# Reading an antibody interface with YmaF

The target is YmaF, an uncharacterized Bacillus subtilis protein: MNTLGLYQSDWSKAPPHAHAYHVKTTREQGHYHLIEGFTQPANGSNTDQHTHYYTGITSFENGHFHRYYGISGPAIPLADGTHYHEIEETTYLAYNEPIEIQYGGVVYDPGDDRRKTHRHTLKGKTREIVGNEPLGW

The starting antibody Fv is: VH: QVQLVQSGAEVKKPGASVKVSCKGSGYPFLFRIVHWVRQAPGQRLEWIGEIFPIENKARYNQKFKGRVTLTVDISASTAYMELSSLRSEDTAVYYCARGKNNTGILDIWGQGTLVTVSS VL: DVVMTQSPLSLPVTPGEPASISCRSSQSLLEDDGKDKLNWYLQKPGQSPQLLIYGASNRASGVPDRFSGSGSGTDFTLKISRVEAEDVGVYYCMQYWGARPTFGQGTKVEIK

Computed backbone of the complex, before any changes:
């Protein structure tokens, strides 16, 4: 585990892989967000119940976005020898000031009273396996 | 294997402070909100606040705002609750709990820490 | 704040008989996602609370199927189809709909 706890791959072993995902959140306060991206890489197979971390920001909707910090379900095998993971998570509180914020940067702290407390649930499946990258990448 | 382990019981005098620790193991500590809840003798459970380790942001029950401080030590996977200006009515068992999927669904609880405030 | 009211506050039971606990909130707990933000906990004597039901009706991992939750909006019920001796303790409902979660008074279930 790295110092941030976001990376669990051992690159000295068989190539780690990731999954694409594209999921709508639930509607809250009359809107929803999209989450899409790639999970963190992990070593694993169809049968070893490995998981992936996934983190990011949602699509920008209604003048805000959310961050999410997820842990997938275990690998679920498919008949073709591949696998997927279920993802289910609740977004963090709304960020409604970051018109110029870059990904992963904390530019503003609106304090404990200014951030409208609402959250969205997301539930879906990962998509295709990604990342048969050469060792050392 | 997922567990929250709290520090031991404390006896304090009125006006003092107490700091209760809550160490998480068996899960990615950074990714999950830690809630704090207390239970005075014979009374209902009462939510104190929450802290999200990766954001290092806390929210407080307004009843306790100004007297409670929630912090985390990321390297030790440990959350802390410090309650100051103790009164006899602060005598309670204090719990930490993990929010399932960062919700208010408290799925894993610490064993509790008895704090006794007496003269 | 959202006020949670349980009834009864004391529930003596005979093992093998059913039990039912009511929880009422001062406002609807139903969110736009169609889910009620209500949990049930059991605190057995000398133990920390344990999650029984979340989202009004979903059993937590490891909870026996004799426990079931129902209701929506403002009125919720926890049922134990056949009470066992190990089910004694104080049952709490809890809402997490609002910014500040609140608990009911508790219902003490004990063998008579």
């Amino acid at each position: 585990m790295n110092t941030l706890g976001l990376y669990q791959s051992d690159w000295s072993k068989a190539p780690p892989h990731a999954h694409a995902y594209h999921v709508k959140t639930t509607r809250e306060q009359g809107h929803y967000h999209l989450i899409e991206g790639f999970t963190q890489p992990a070593n694993g197979s169809n049968t070893d119940q490995h998981t992936h971390y996934y983190t990011g920001i949602t699509s920008f909707e209604n003048g805000h976005f959310h961050r999410y910090y997820g842990i997938s379900g275990p690998a679920i095998p498919l008949a073709d020898g591949t696998h997927y993971h279920e993802i289910e998570e609740t977004t963090y509180l709304a960020y409604n000031e970051p018109i110029e914020i870059q990904y992963g940067g904390v530019v503003y702290d609106p304090g404990d009273d200014r951030r409208k407390t609402h959250r969205h649930t997301l539930k879906g499946k990962t998509r295709e396996i990604v990342g048969n990258e050469p060792l050392g990448w | 294997q997922v567990q929250l382990v709290q520090s031991g019981a404390e006896v304090k005098k009125p006006g003092a402070s107490v700091k209760v620790s809550c160490k998480g193991s068996g899960y990615p500590f950074l990714f999950r909100i830690v809630h704090w809840v207390r239970q005075a003798p014979g009374q209902r459970l009462e939510w104190i606040g929450e802290i999200f380790p990766i954001e290092n942001k806390a929210r407080y029950n307004q009843k306790f705002k100004g007297r409670v401080t929630l912090t985390v030590d990321i390297s030790a996977s440990t959350a802390y609750m410090e309650l100051s200006s103790l009164r006899s009515e602060d005598t309670a068992v204090y719990y930490c709990a993990r929010g399932k999927n960062n919700t208010g669904i408290l799925d894993i609880w610490g064993q509790g820490t008895l704090v006794t405030v007496s003269s | 704040d959202v006020v949670m009211t349980q009834s009864p506050l004391s529930l003596p039971v005979t093992p093998g008989e059913p039990a039912s606990i009511s929880c009422r909130s001062s406002q609807s707990l139903l969110e736009d996602d169609g889910k009620d933000k209500l949990n049930w906990y059991l605190q057995k004597p000398g133990q920390s609370p344990q999650l029984l039901i979340y989202g009004a009706s979903n059993r937590a991992s490891g909870v026996p199927d004799r426990f079931s939750g129902s209701g929506s909006g403002t009125d919720f019920t926890l049922k134990i189809s056949r009470v066992e001796a190990e089910d004694v303790g104080v049952y709490y409902c809890m809402q997490y709909w609002g910014a500040r979660p609140t608990f009911g008074q508790g219902t003490k279930v004990e063998i008579k």

The site spans several target strands and nearby loops. Target Tyr53, Tyr69, Ile71 and Tyr92 offer hydrophobic surface to the heavy chain, with charged Arg67, Glu89 and Arg119 alongside. The light chain meets target Thr26 and Glu28. Numbering is sequential along each chain.

All structures and mutation effects here are inferred from computation, not measured. Each trial modifies the template, the best design so far, and is compared with it.

## Trial 1: heavy-chain I54W, light-chain D33Q

Problem: How would you summarise this pair's consequence for binding?

Solution: Reduced binding is predicted. Heavy-chain Ile54 rests against target Tyr69, and light-chain Asp33 against target Thr26. Tryptophan may be too bulky, but the variant cannot be placed reliably, so the cause is uncertain. The template stays.

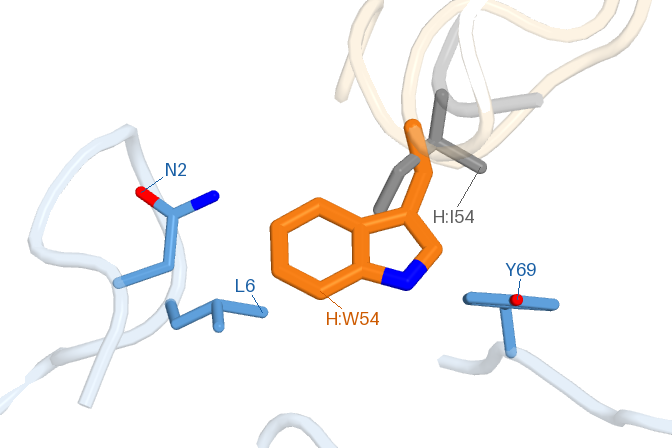
Heavy-chain I54W, with the old side chain gray, the new one orange, and target Asn2, Leu6 and Tyr69 blue. These views use one predicted model apiece and draw its polar contacts as dashes; the text follows the consensus of the predictions, so the two can differ.

## Trial 2: heavy-chain I33H and K57H

Problem: Can we order this variant without worrying about losing binding?

Solution: No, predicted binding probably drops. In the template, heavy-chain Ile33 touches target Tyr92, and heavy-chain Lys57 forms a salt bridge with target Asp109. Histidine, polar and mostly uncharged, may replace neither well, though no dependable structure shows this. We keep the template.

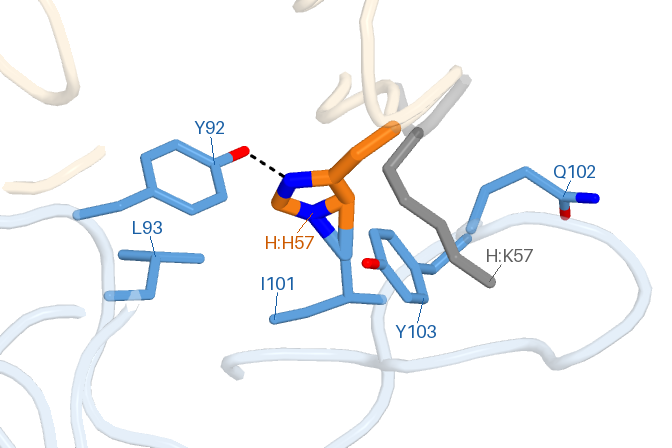
Heavy-chain K57H, with the old binder laid onto the new pose, beside target Tyr92, Leu93 and Tyr103.

## Trial 3: heavy-chain L30F and F31A

Problem: What would you expect these mutations to do to binding strength?

Solution: Weaken it, by prediction. In CDR-H1, Leu30 only grazes target Leu4, whereas Phe31 covers target Leu6, Tyr53, Tyr69 and Gly70. Alanine plausibly leaves that patch bare, but the new arrangement is uncertain and L30F may contribute. Neither is kept.

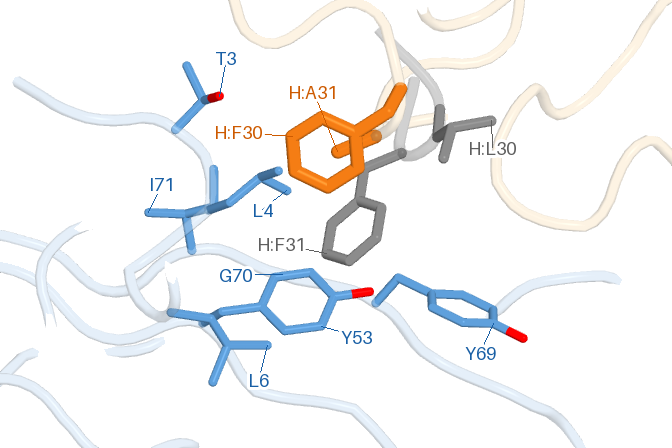
Heavy-chain F31A and L30F with target Leu4, Leu6, Tyr53 and Tyr69.

## Trial 4: heavy-chain F52L, light-chain A99E

Problem: Is this variant going to bind the target worse?

Solution: No, it is predicted to bind better. Leu52 in CDR-H2 retains phenylalanine's packing against target Tyr69 and Tyr92, so a ring seems unnecessary. In CDR-L3, Glu99 reaches target Thr117, where alanine had no lasting contact. Either mutation could explain the gain, and both enter the template.

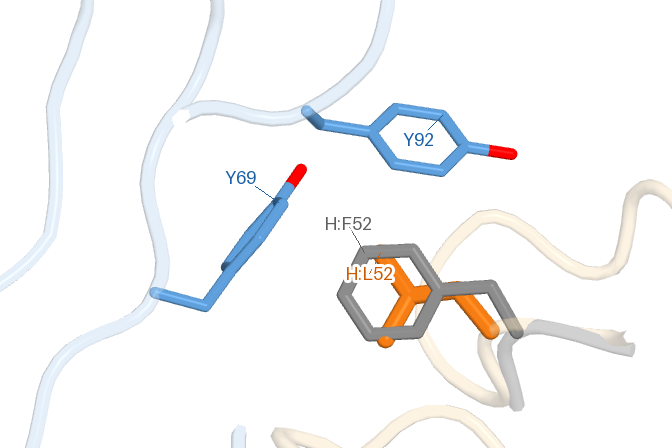
Heavy-chain F52L with target Tyr69 and Tyr92.

## Trial 5: heavy-chain E55M, light-chain D33S and E99N

Problem: Suppose these mutations are introduced. What happens to binding?

Solution: Little change is expected. Heavy-chain Met55 preserves packing on target Tyr69 and Tyr92 but gives up glutamate's hydrogen bonds and its salt bridge to target Arg67. Light-chain Ser33 and Asn99 gain hydrogen bonds to target Glu28 and Thr117 respectively, perhaps compensating. The template stands.

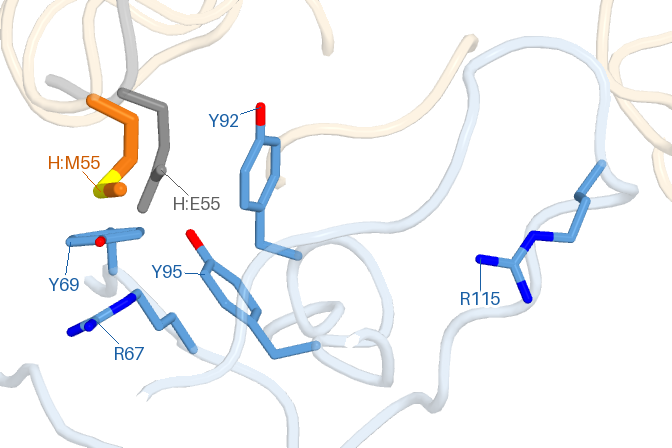
Heavy-chain E55M with target Arg67, Tyr69, Tyr92 and Tyr95.

## Trial 6: light-chain K35N

Problem: In brief, what is the consequence for binding?

Solution: Unaltered binding is predicted. Lys35 in CDR-L1 only brushes target Glu88 and Thr121, and the shorter asparagine has no consistent partner. There seems little to lose here. The template retains lysine.

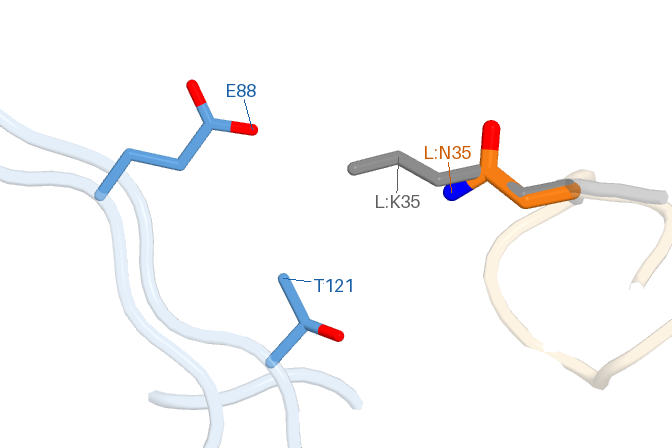
Light-chain K35N with target Glu88 and Thr121.

## Trial 7: heavy-chain I33F, I54D and E55Y

Problem: Can we make these mutations without sacrificing binding?

Solution: No, predicted binding falls sharply. Heavy-chain Ile33 skims target Arg119, Ile54 lies against target Leu4 and Tyr69, and Glu55 pairs with target Arg67. No reliable complex emerges. Putting charge on a hydrophobic patch, removing a salt bridge and adding bulk could each hurt. We keep the template.

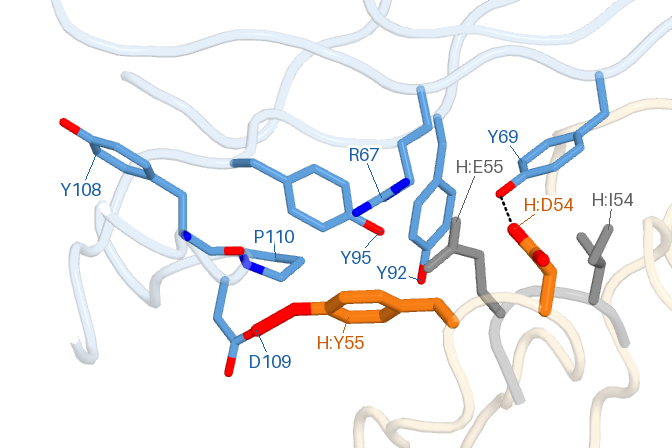
Heavy-chain E55Y and I54D with target Arg67, Tyr69, Tyr92 and Tyr95.

## Trial 8: heavy-chain F31I and N56G

Problem: What, if anything, should this pair do to binding strength?

Solution: Essentially nothing, by prediction. Heavy-chain Ile31 covers target Leu6, Tyr69 and Ile71, giving up phenylalanine's contact with target Tyr53 but apparently retaining enough hydrophobic packing. Heavy-chain position 56 has no regular target contact with either residue. Neither mutation is carried forward.

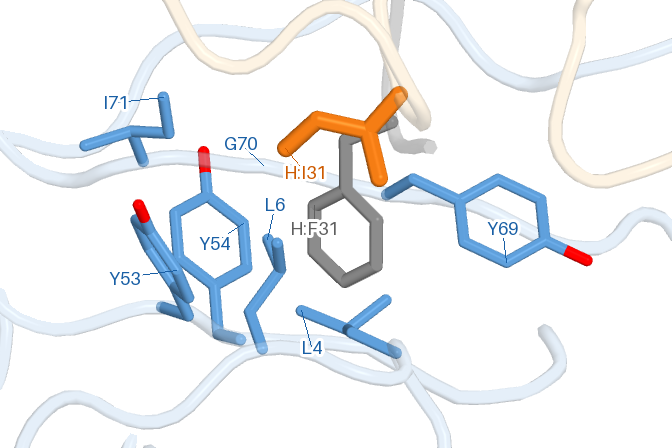
Heavy-chain F31I with target Leu6, Tyr53, Tyr69 and Ile71.

## Trial 9: heavy-chain P28D, light-chain G34P and E99D

Problem: Will this variant bind worse?

Solution: No, about equally, as modelled. Heavy-chain Asp28 keeps proline's contacts with target Tyr53 and Ile71 and hydrogen-bonds to that tyrosine. Light-chain Asp99 trades packing on target Thr117 for a hydrogen bond, while light-chain position 34 remains unengaged. The new bonds may merely repay the cost of shedding water. The template stays.

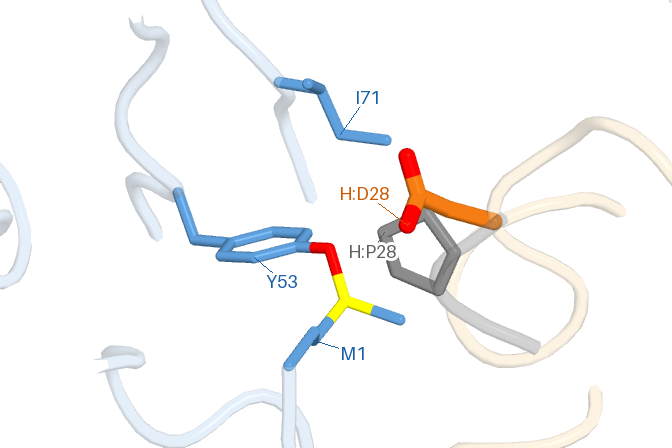
Heavy-chain P28D with target Met1, Tyr53 and Ile71.

## Trial 10: heavy-chain F31I

Problem: Suppose F31I is introduced alone. What happens to binding?

Solution: Hardly any change is predicted. Phenylalanine's broad footprint narrows to target Tyr69 and Ile71, suggesting that a smaller hydrophobic side chain suffices. As in trial 8, heavy-chain Glu55 loses its salt bridge to target Arg67 without evident net cost. The template is unchanged.

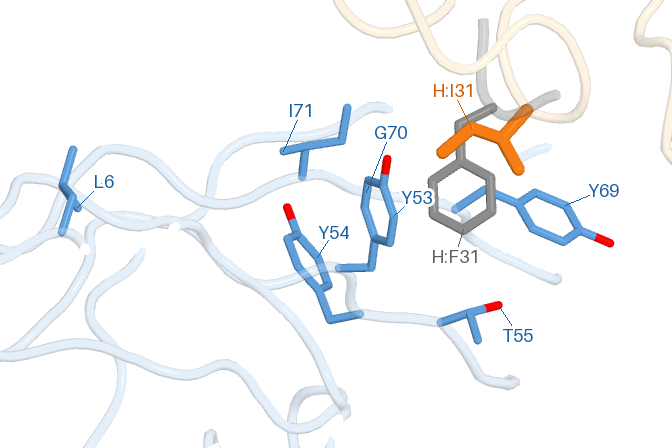
Heavy-chain F31I with target Tyr53, Tyr69, Gly70 and Ile71.

## Trial 11: heavy-chain L52I

Problem: How would you sum up this mutation's effect on binding?

Solution: Reduced binding is predicted. Both isomers contact target Tyr69 and Tyr92, so the contacts do not explain the drop. Isoleucine branches closer to the backbone and may fit these rings less comfortably. Leucine stays.

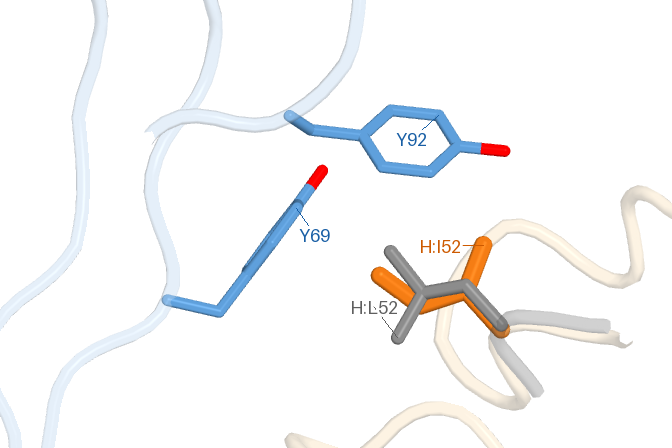
Heavy-chain L52I with target Tyr69 and Tyr92.

## Trial 12: heavy-chain E50V, light-chain D33T

Problem: Can we order this pair and count on keeping binding?

Solution: No, binding is expected to drop steeply. Valine cannot reproduce the salt bridge from heavy-chain Glu50 to target Arg119. Light-chain Asp33, beside target Thr26, gave way to serine without net harm in trial 5, making E50V the likelier cause. However, it is not tested alone, and the new geometry is unreliable. Both are dropped.

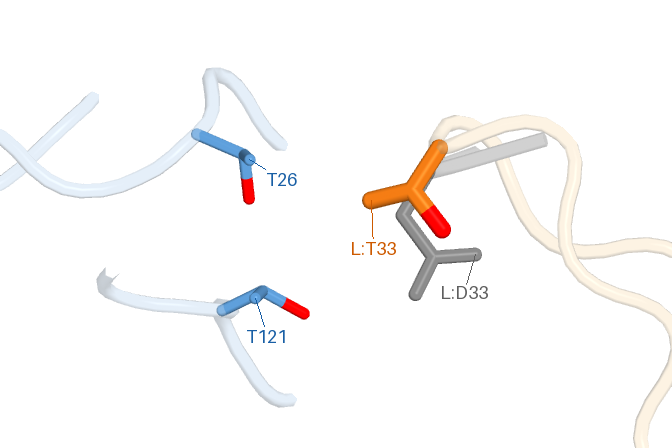
Light-chain D33T, with the old binder laid onto the new pose, beside target Thr26 and Thr121.

## Trial 13: heavy-chain R32N

Problem: What do you expect R32N to do to binding strength?

Solution: Weaken it greatly, the prediction says. Arg32 in CDR-H1 hydrogen-bonds to the backbone of target Tyr69, leans on target Ile71 and forms a salt bridge with target Glu89. Short, neutral asparagine presumably cannot span these partners, and the variant finds no convincing placement. Arginine stays.

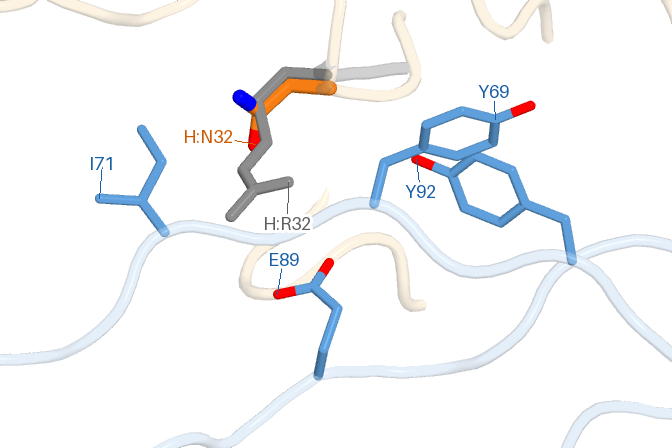
Heavy-chain R32N with target Tyr69, Ile71 and Glu89.

## Trial 14: heavy-chain L52W and N102L, light-chain E31L

Problem: Is this variant going to bind worse?

Solution: Yes, far worse, as computed. In the template, heavy-chain Leu52 meets target Tyr69 and Tyr92, the backbone of heavy-chain Asn102 hydrogen-bonds to target Arg119, and light-chain Glu31 lies near target Glu28. Tryptophan may crowd the tyrosines, and the new leucines may dislike their polar surroundings, but no trustworthy structure settles this. The template stands.

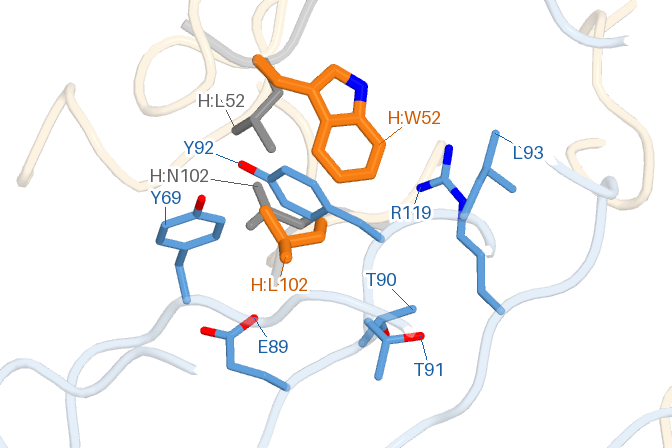
Heavy-chain N102L and L52W with target Tyr69, Glu89, Tyr92 and Arg119.

## Trial 15: heavy-chain N101K, light-chain E31Y

Problem: Suppose we introduce both. What becomes of binding?

Solution: It is predicted to weaken slightly. Asn101 in CDR-H3 hydrogen-bonds with target Glu88 and Thr90, largely through backbone atoms. Lysine substitutes a salt bridge to target Glu88, while light-chain Tyr31 packs against target Glu28 in place of a like charge. These gains may not cover the lost hydrogen bonds and a broken bridge between heavy-chain Glu50 and target Arg119. Neither mutation is kept.

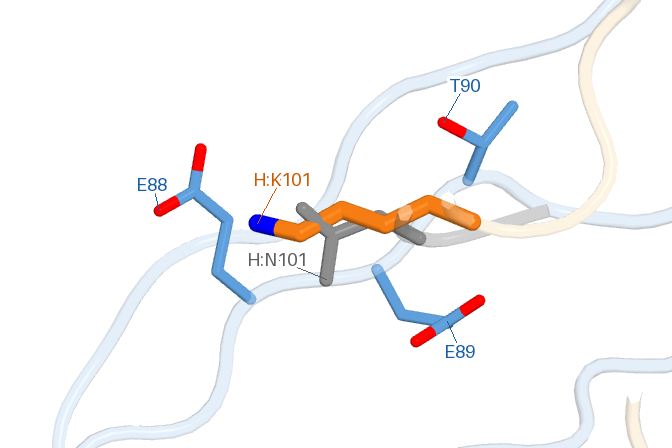
Heavy-chain N101K with target Glu88, Glu89 and Thr90.

## Trial 16: heavy-chain T103S

Problem: What, in short, is the binding consequence?

Solution: Enhanced binding is predicted. Removing a methyl group in CDR-H3 reduces packing on target Thr90 to a light touch, while neighbouring heavy-chain Asn102 gains a hydrogen bond to target Glu89. The smaller residue may let the loop settle better against the strand. T103S joins the template.

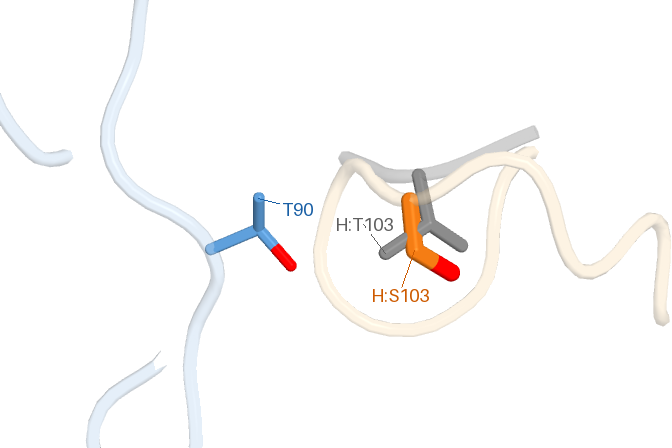
Heavy-chain T103S with target Thr90.

## Trial 17: heavy-chain F31I, light-chain E31S and G98E

Problem: Can we order this variant without fear of losing binding?

Solution: Yes, binding is expected to improve. Heavy-chain Ile31 keeps contact with target Tyr53, Tyr69 and Ile71. Light-chain Ser31 removes a negative charge near target Glu28. Light-chain Glu98, like the glycine before it, has no stable partner, but neighbouring Glu99 gains a salt bridge to target Arg119. Since F31I alone is neutral on an earlier template, better charge matching is a plausible, unisolated cause. All three enter the template.

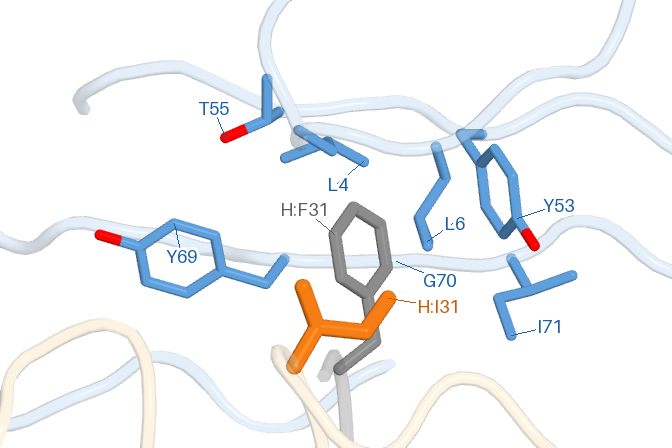
Heavy-chain F31I with target Leu4, Tyr53, Tyr69 and Ile71.

## Trial 18: heavy-chain P28E and L30I, light-chain A60F

Problem: What would you expect these to do to binding, if anything?

Solution: Very little, by prediction. Heavy-chain Glu28 preserves proline's packing and adds a hydrogen bond to target Tyr53. Heavy-chain Ile30 engages target Leu4 and Gly5 more fully than leucine, and light-chain position 60 stays out of contact. Heavy-chain Asn102 loses its bond to target Glu89, possibly cancelling any gain. The template stays.

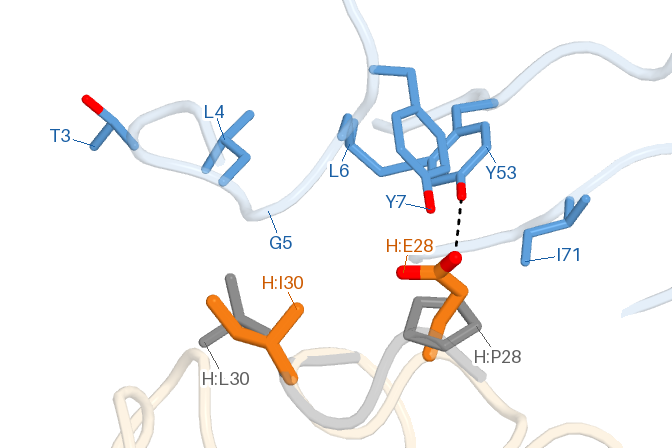
Heavy-chain P28E and L30I with target Leu4, Gly5, Tyr53 and Ile71.

## What this target wants

The best design comes from trial 17, carrying heavy-chain F31I, F52L and T103S with light-chain E31S, G98E and A99E. It is predicted to bind far better than the start, with moderate confidence in its modelled interface.

Its sequence is: VH: QVQLVQSGAEVKKPGASVKVSCKGSGYPFLIRIVHWVRQAPGQRLEWIGEILPIENKARYNQKFKGRVTLTVDISASTAYMELSSLRSEDTAVYYCARGKNNSGILDIWGQGTLVTVSS VL: DVVMTQSPLSLPVTPGEPASISCRSSQSLLSDDGKDKLNWYLQKPGQSPQLLIYGASNRASGVPDRFSGSGSGTDFTLKISRVEAEDVGVYYCMQYWEERPTFGQGTKVEIK

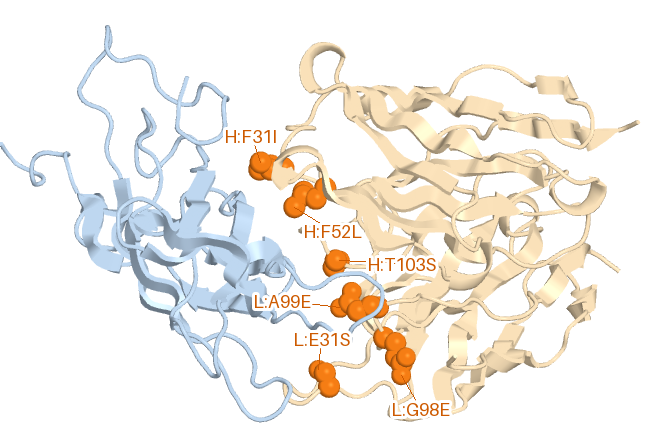
The final complex, with the target pale blue, the binder pale orange and side chains that differ from the start as orange spheres.

The predictions favor moderately sized hydrophobic side chains against the target's tyrosines: isoleucine or phenylalanine at heavy-chain 31, leucine at 52 and isoleucine at 54. Around these, they favor complementary charges, most clearly heavy-chain Arg32 against target Glu89, with heavy-chain Glu50 and light-chain Glu99 facing target Arg119.

Along target Glu89 and Thr90, they favor compact polar residues: heavy-chain Asn101, Asn102 and Ser103. Near target Glu28, a small neutral residue at light-chain 31 appears suitable. Heavy-chain 28 and light-chain 35 are more forgiving, and the salt bridge to target Arg67 seems dispensable.

The clearest things to avoid are shortening heavy-chain Arg32 to asparagine and putting isoleucine at heavy-chain 52. Combined mutations also caution against alanine at heavy-chain 31, losing the acid at 50, rings at 33, tryptophan at 52 or 54, and aspartate at 54.